Target, an OmpH family outer membrane protein from Hymenobacteraceae: MLLLSLFLVSNLSQAQTPITQVHKAADKLTREMVSVLQLNEADAVQLYKYNRERFTKLATLQQQAAQLTQRQEDLKRSQLEQEYHERIFRILNAQQYVQYKRFKESRREFTQPTQVMASLGR

Starting nanobody binder, numbered sequentially along its chain: QVQLVESGGGLVQAGGTLKLSCAASGSLSSFNSLAWYRQAPGKQRELVASILNQRLPLYADSVKGRFTISKDNAENTLYLRMNSLKPEDTAVYYCKALLIRGGRTYNYWGQGTQVTVSS

Folding the sequences together gives this model.
């Protein structure tokens, strides 16, 4: 008597944004922010790290979103954005901080981060 | 202690090309930034180009499109290819390596090489 498993091969794979696309988007933002904020070399090195970390965390959150409630997703996003803001605040002087606030208001990477991350995955 | 030695400077006519080299006594891959600075007479030293974290090249607006920064890890050498040179590019050019360790910043400078662009 042959038993055929009804639990047959079903590869549930989650679509992931390639890490190279995530890093490329972060690096584009870094180049623009270094120019707009006139960062020195040491601060530019730090910004590079912060932007890649932020984009990677946003990509991870997007990948996990189907397993989260909207409240959980919003809380996680708020926490990572606060951590990023605190890191940026520590490297900017007062004049640079004013320019940073203006820059953020004009950029989809800050105003619509979920949409930006979704567009990298396509 | 890391030593950096620049070479390849000289006199060139406007519109010409030079390639600067910076030989390092240690591995280039250990640095958080590799850069070229320049200082013209009577002016402050300014950043010309850098490679952030081994991967991201940045350029001063005044050289964008004309200069290319690159490195060769096997030869422990940083390069600056300078095309379409202008008299305002005349300066002493310095190689620089930046190391960030334990929250401290360490800056290693070469002694410089003169670039003179005649009109």
């Amino acid at each position: 008597m042959l038993l055929l498993s009804l639990f047959l091969v079903s590869n549930l794979s989650q679509a992931q944004t390639p890490i190279t696309q995530v890093h490329k988007a972060a690096d584009k933002l870094t180049r623009e922010m270094v120019s707009v904020l006139q960062l020195n070399e040491a601060d530019a090195v730090q910004l590079y790290k912060y932007n890649r970390e932020r984009f990677t965390k946003l990509a991870t959150l997007q990948q996990q979103a189907a397993q989260l409630t909207q409240r959980q997703e919003d809380l996680k996003r708020s926490q990572l954005e606060q951590e990023y803001h605190e890191r940026i605040f520590r490297i900017l002087n007062a004049q640079q901080y004013v320019q940073y606030k203006r820059f953020k208001e004009s950029r989809r990477e800050f105003t619509q981060p979920t949409q930006v991350m979704a567009s990298l995955g396509r | 202690q890391v030593q950096l030695v620049e070479s390849g400077g000289g006199l060139v006519q406007a519109g010409g090309t030079l390639k600067l080299s910076c030989a390092a006594s240690g591995s280039l891959s250990s640095f958080n930034s590799l850069a070229w600075y320049r200082q013209a007479p009577g002016k402050q030293r300014e950043l010309v180009a850098s490679i952030l974290n081994q991967r991201l090249p940045l350029y001063a607006d005044s050289v964008k499109g004309r200069f290319t920064i690159s490195k060769d890890n096997a030869e422990n050498t940083l390069y600056l290819r300078m095309n379409s040179l202008k008299p305002e590019d005349t300066a002493v050019y310095y190689c620089k390596a930046l190391l960030i360790r334990g929250g401290r910043t360490y800056n290693y400078w070469g002694q410089g090489t003169q670039v003179t662009v005649s009109s």

Every structure and binding effect described here is computed, not measured.

## Candidate 1: position 52

The binder's L52, in CDR2, rests against target A44. What does changing L to F at position 52 do to binding?

Prediction: It greatly impairs binding. No reliable bound arrangement emerges, perhaps because the rigid aromatic ring is a poor fit for the space leucine fills. The starting design remains the template, the best design so far and the basis for the next change.

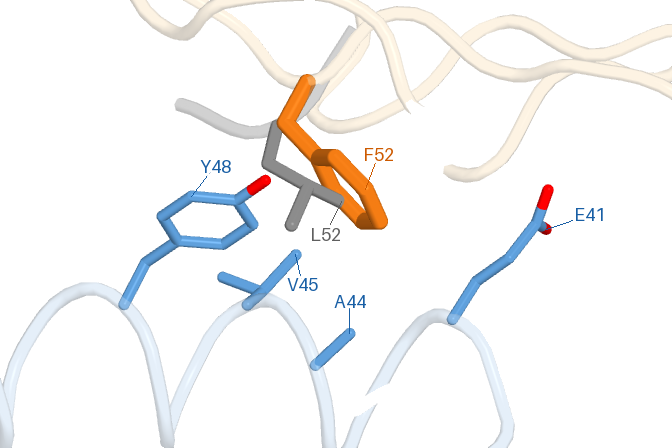
L to F at position 52, with the old side chain gray, the new one orange, and target E41, A44, V45 and Y48 blue. Each close-up shows one of several predicted models, with close polar atoms joined by dashes; only those that persist from model to model count as bonds in the text.

## Candidate 2: position 58

In CDR2, binder L58 lies against target R31 and V34. Does L to F at position 58 reduce affinity?

Prediction: Yes, it reduces it. Phenylalanine keeps the contact with V34 but loses R31, suggesting that branched leucine fits between the two better than a flat ring. The template keeps L58.

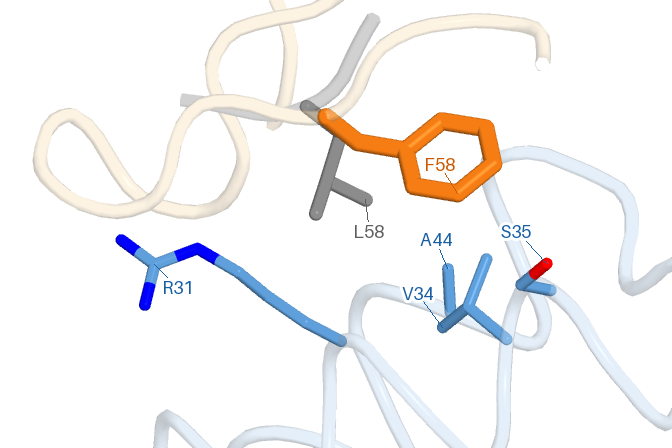
L to F at position 58, near target R31, V34, S35 and A44.

## Candidate 3: position 55

Binder R55, in CDR2, sits close to another positive charge, target R52. Good or bad for binding: R to E at position 55?

Prediction: Good. E55 forms a salt bridge with R52 and a hydrogen bond to target Y48. Turning repulsion into attraction probably explains the gain, and this candidate becomes the template.

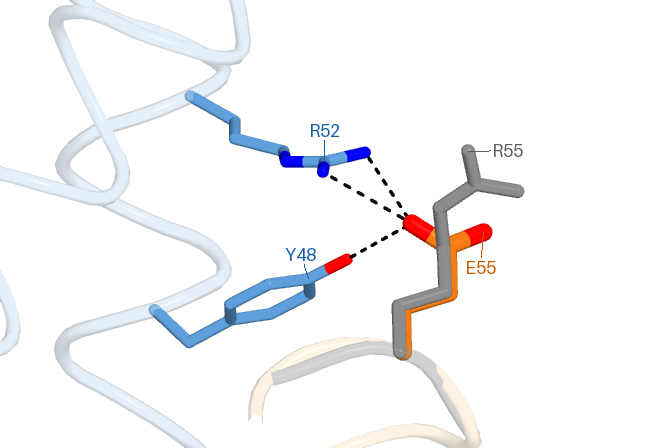
R to E at position 55, with target Y48 and R52.

## Candidate 4: position 53

The binder's N53, also in CDR2, leans on target Y48. How does N to G at position 53 affect binding?

Prediction: It enhances binding. The glycine backbone hydrogen-bonds to Y48. Binder L52 now reaches Y48 too, and binder P57 gains a backbone hydrogen bond to target R31. Meanwhile, binder E55 loses its bond to Y48, and binder I100 shifts from target V45 to Q46. Having no side chain may let glycine settle the loop more snugly against the helix. G53 joins the template.

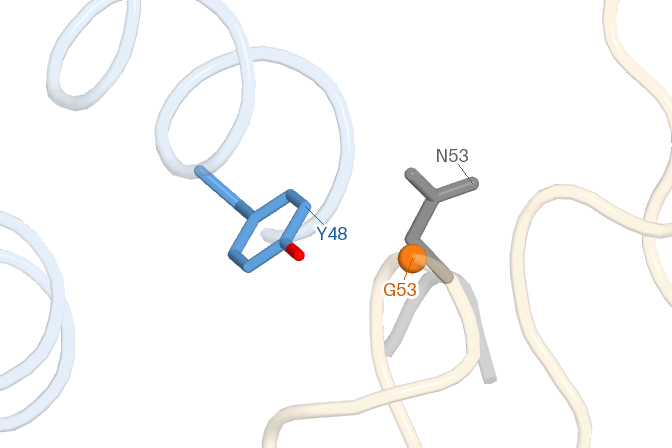
N to G at position 53, beside target Y48.

## Candidate 5: position 56

Binder L56, in CDR2, touches target D27, T30, R31 and Y48. Does L to F at position 56 lower affinity?

Prediction: Yes, it lowers it. The ring touches the same residues, but the backbone hydrogen bonds from binder G53 to Y48 and binder P57 to R31 disappear. The added bulk may nudge the loop out of place. L56 stays.

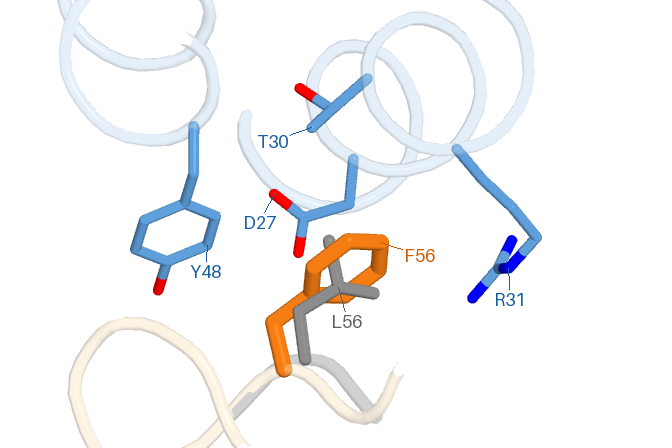
L to F at position 56, among target D27, T30, R31 and Y48.

## Candidate 6: position 58

The template's L58 still contacts target R31 and V34. Good or bad for binding: L to G at position 58?

Prediction: Bad. Glycine makes no lasting contact with the target. The likely cost is the nonpolar surface that leucine lays against the valine and the arginine's carbon chain. The change is dropped.

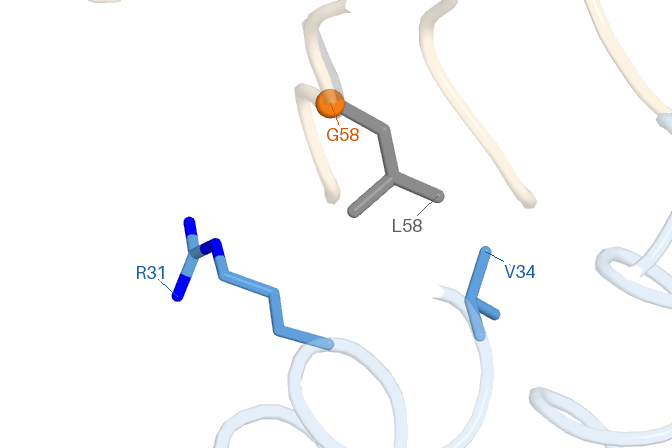
L to G at position 58, with target R31 and V34.

## Candidate 7: position 96

In CDR3, binder K96 lies against target E41 and forms a salt bridge with it. What does K to R at position 96 do to binding?

Prediction: It severely impairs binding. Arginine retains both the packing and the salt bridge, so the contacts do not explain the loss. Matching the charge is apparently not enough, and the template keeps K96.

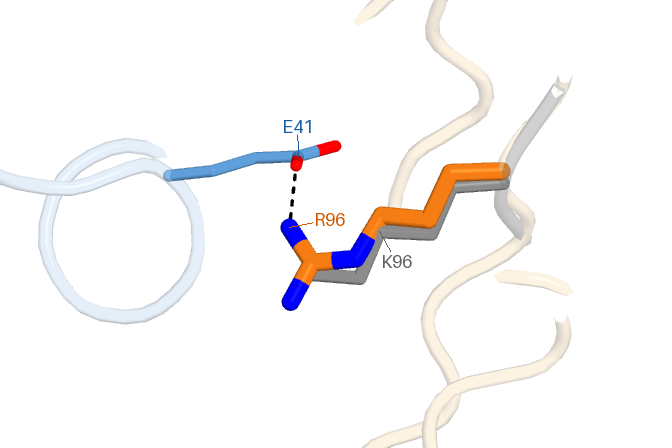
K to R at position 96, beside target E41.

## Candidate 8: position 52

Binder L52 now nestles against target A44, V45 and Y48. Does L to T at position 52 reduce affinity?

Prediction: Yes, sharply. The binder can no longer be placed on the target with confidence. Threonine is shorter and more polar, and probably cannot cover this hydrophobic patch. Together with the phenylalanine result, this suggests a need for leucine's particular size and shape. L52 stays.

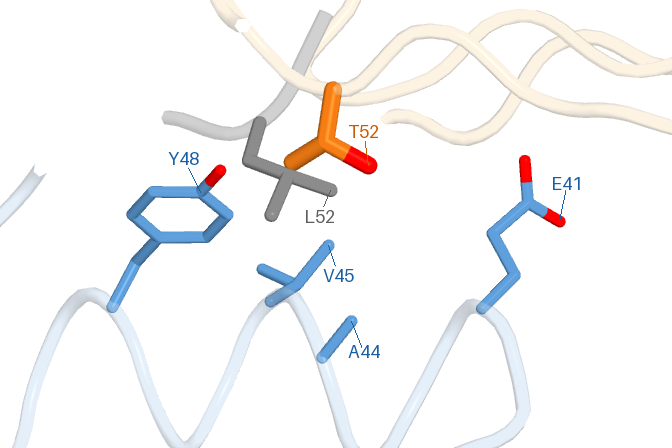
L to T at position 52, near target E41, A44, V45 and Y48.

## Candidate 9: positions 28, 32, 57 and 101

Binder N32 in CDR1 touches target V45, and binder P57 in CDR2 has a backbone hydrogen bond to target R31. The binder's L28 in CDR1 and R101 in CDR3 have no stable target contacts. Good or bad for binding: L to I at position 28, N to D at position 32, P to R at position 57 and R to P at position 101, all together?

Prediction: Good. D32 keeps V45 and adds a salt bridge to target K49. R57 only grazes R31, while I28 and P101 make no lasting contact. Binder I100 trades target Q46 for A42 and V45 and gains a backbone hydrogen bond to K49, while binder G53 loses its bond to target Y48. The new links to K49 plausibly help, but no single change can be credited. All four enter the template.

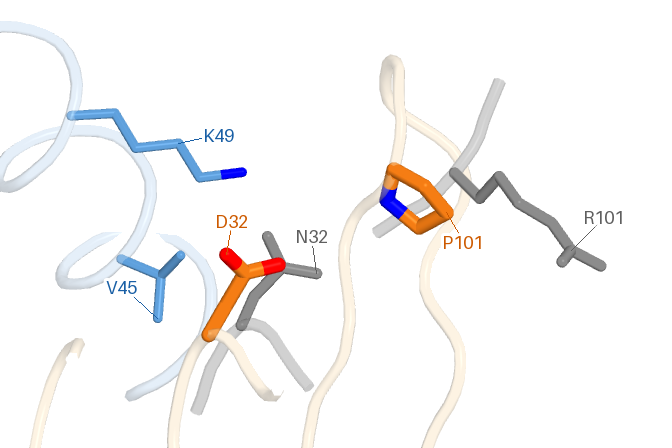
N to D at position 32 and R to P at position 101, with target V45 and K49.

## Candidate 10: positions 52, 55, 56 and 100

Binder L52 contacts target A44, V45 and Y48, and binder L56 contacts target D27, T30, R31 and Y48. Binder E55 pairs with target R52, though it lies near the like-charged D27. In CDR3, binder I100 engages target A42, V45 and K49. What happens to binding with L to D at position 52, E to R at position 55, L to H at position 56 and I to Y at position 100?

Prediction: Binding is greatly impaired, with no convincing complex. Making two hydrophobic contacts polar and restoring a positive charge near R52 could both contribute, though the effects cannot be separated. The template is unchanged.

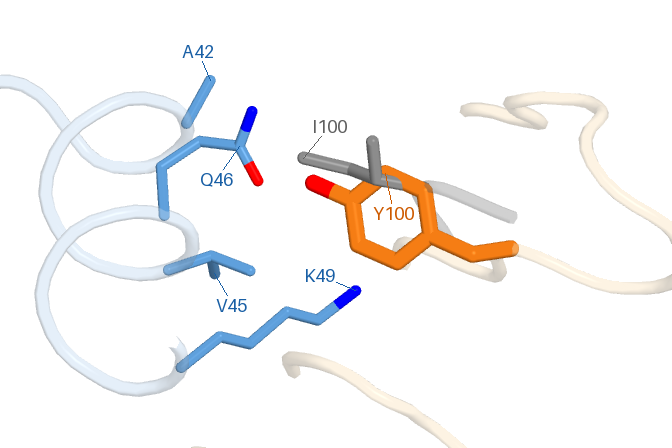
I to Y at position 100, overlaid on the earlier design's pose, with target A42, V45, Q46 and K49.

## Candidate 11: position 53

In the current template, G53 only brushes target Y48. Does G to A at position 53 weaken affinity?

Prediction: Yes, by a wide margin. Alanine presses against Y48, but binder L52 loses that residue, binder D32 loses target V45, and the binder's framework residue Y37 stops packing against target E41. Even a methyl group seems enough to shift the surrounding interface. G53 stays.

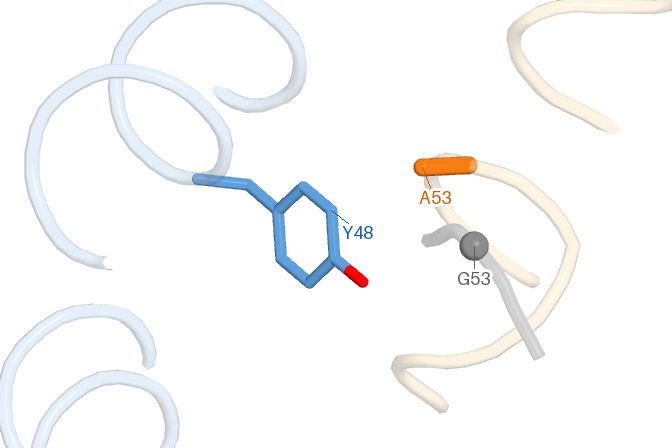
G to A at position 53, beside target Y48.

## Candidate 12: position 33

Binder S33, in CDR1, touches target E41 and hydrogen-bonds to it. Good or bad for binding: S to D at position 33?

Prediction: Very bad. No dependable binding position is found. Aspartate replaces a hydrogen-bond donor with a negative charge, which probably repels the negative E41. The template keeps S33.

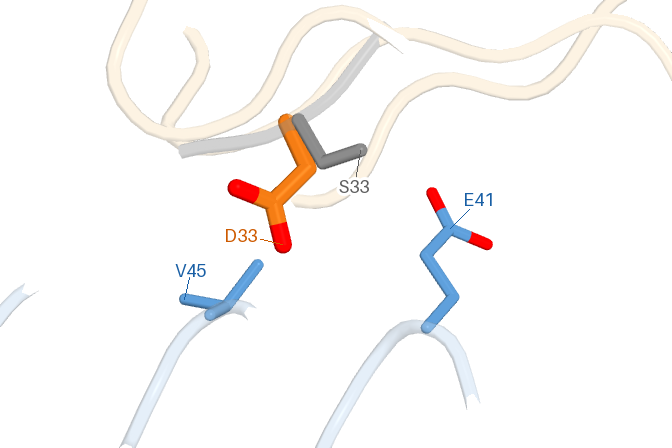
S to D at position 33, overlaid on the earlier design's pose, with target E41 and V45.

## Candidate 13: position 53

Binder G53 has just a glancing contact with target Y48. What does G to L at position 53 do to binding?

Prediction: It strongly impairs binding. Leucine lies against target K49, and binder I100 loses its backbone hydrogen bond to that residue. As with alanine, a new contact comes with losses elsewhere, suggesting that the loop benefits from glycine's small size or backbone freedom. The change is dropped.

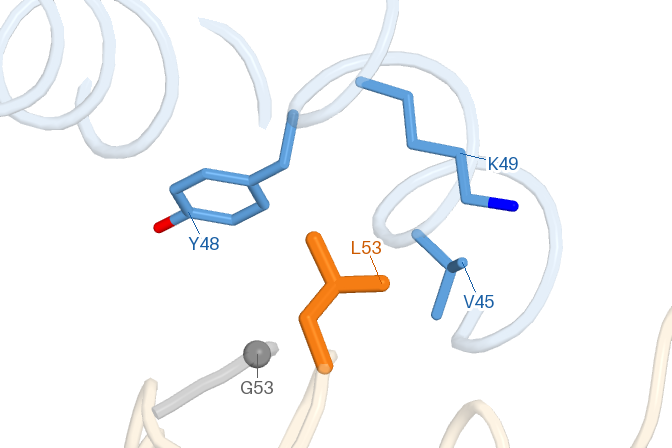
G to L at position 53, near target V45, Y48 and K49.

## Candidate 14: position 33

The template's S33 sits against target E41, joined to it by a hydrogen bond. Does S to L at position 33 reduce affinity?

Prediction: Yes, greatly. Leucine touches target E41 and V45 but cannot supply the hydrogen bond. Binder L58 also loses target V34, binder L98 loses target A42, and binder I100 loses its bond to target K49. The site appears to suit a small hydrogen-bond donor, and S33 stays.

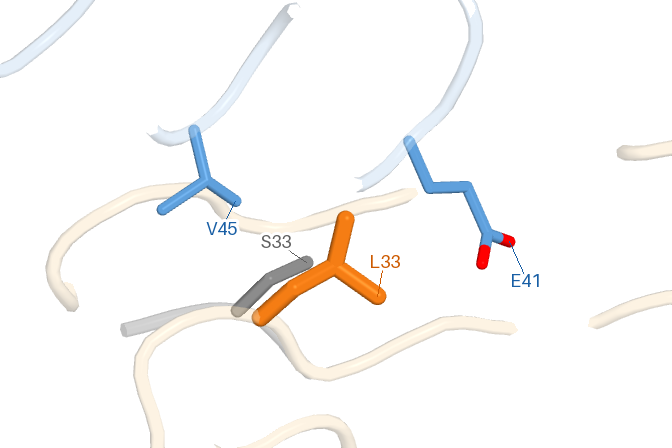
S to L at position 33, with target E41 and V45.

## Candidate 15: positions 33, 53, 58 and 100

Binder S33 bonds to target E41, and binder G53 skims target Y48. Binder L58 meets target R31 and V34, while binder I100 meets target A42, V45 and K49. Good or bad for binding: S to W at position 33, G to F at position 53, L to V at position 58 and I to M at position 100?

Prediction: Very bad. The complex cannot be modelled with confidence. Large rings at 33 and 53 are plausible causes, given the single changes there, but the roles of V58 and M100 remain unknown. None is carried forward.

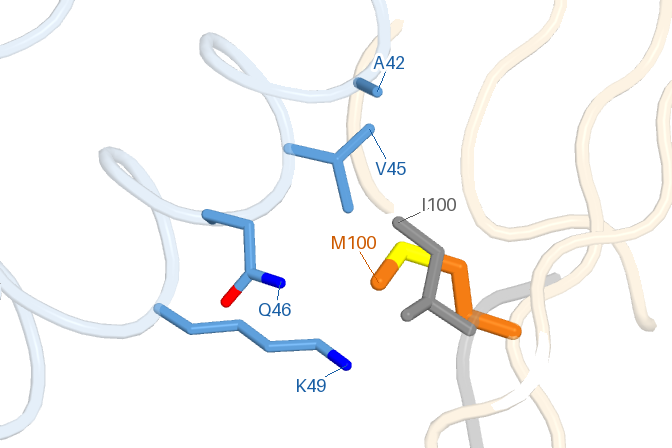
I to M at position 100, near target A42, V45, Q46 and K49.

## Candidate 16: position 58

Binder L58 spans target R31 and V34. How does L to P at position 58 affect binding?

Prediction: It severely impairs binding, leaving no trustworthy bound structure. Besides removing leucine's reach, proline constrains the backbone and lacks an amide hydrogen, which may distort this end of CDR2. The template keeps L58.

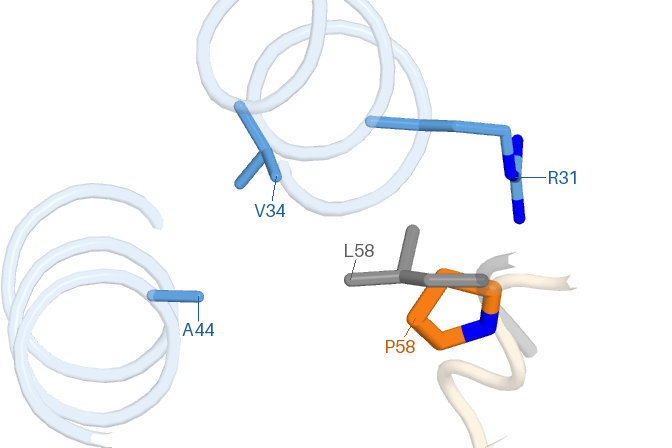
L to P at position 58, with target R31, V34 and A44.

## What this target wants

Candidate 9 is the best design overall, with far better predicted binding than the start. It carries I28, D32, G53, E55, R57 and P101.

Final sequence: QVQLVESGGGLVQAGGTLKLSCAASGSISSFDSLAWYRQAPGKQRELVASILGQELRLYADSVKGRFTISKDNAENTLYLRMNSLKPEDTAVYYCKALLIPGGRTYNYWGQGTQVTVSS

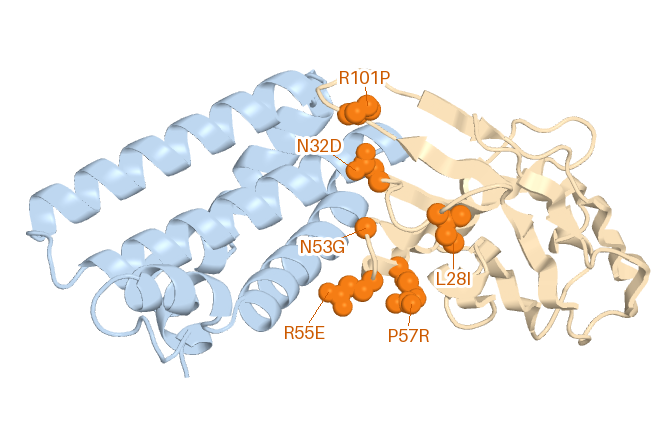
The final complex, with the target pale blue, the binder pale orange, and side chains that differ from the start as orange spheres.

The predictions favor a binder that surrounds target E41 with precisely sized polar partners: hydrogen bonds from S33 and Y37, and a salt bridge from K96. They also favor acidic residues facing the target's positive charges, with binder E55 opposite R52 and, less certainly because it is never tested alone, binder D32 opposite K49.

Branched hydrophobic side chains cover much of the remaining helical surface. Leucine is preferred to every alternative tried at binder position 52, against target A44, V45 and Y48; at 56, against target D27, T30, R31 and Y48; and at 58, against target R31 and V34. Binder L98 and I100 add packing around target A42, though neither is changed alone. Binder position 53 does best as glycine.

In the binder, the predictions argue against aromatic rings at 52, 56 and 58, threonine at 52, glycine or proline at 58, a side chain at 53, bulk or negative charge at 33, and arginine at 55 or 96.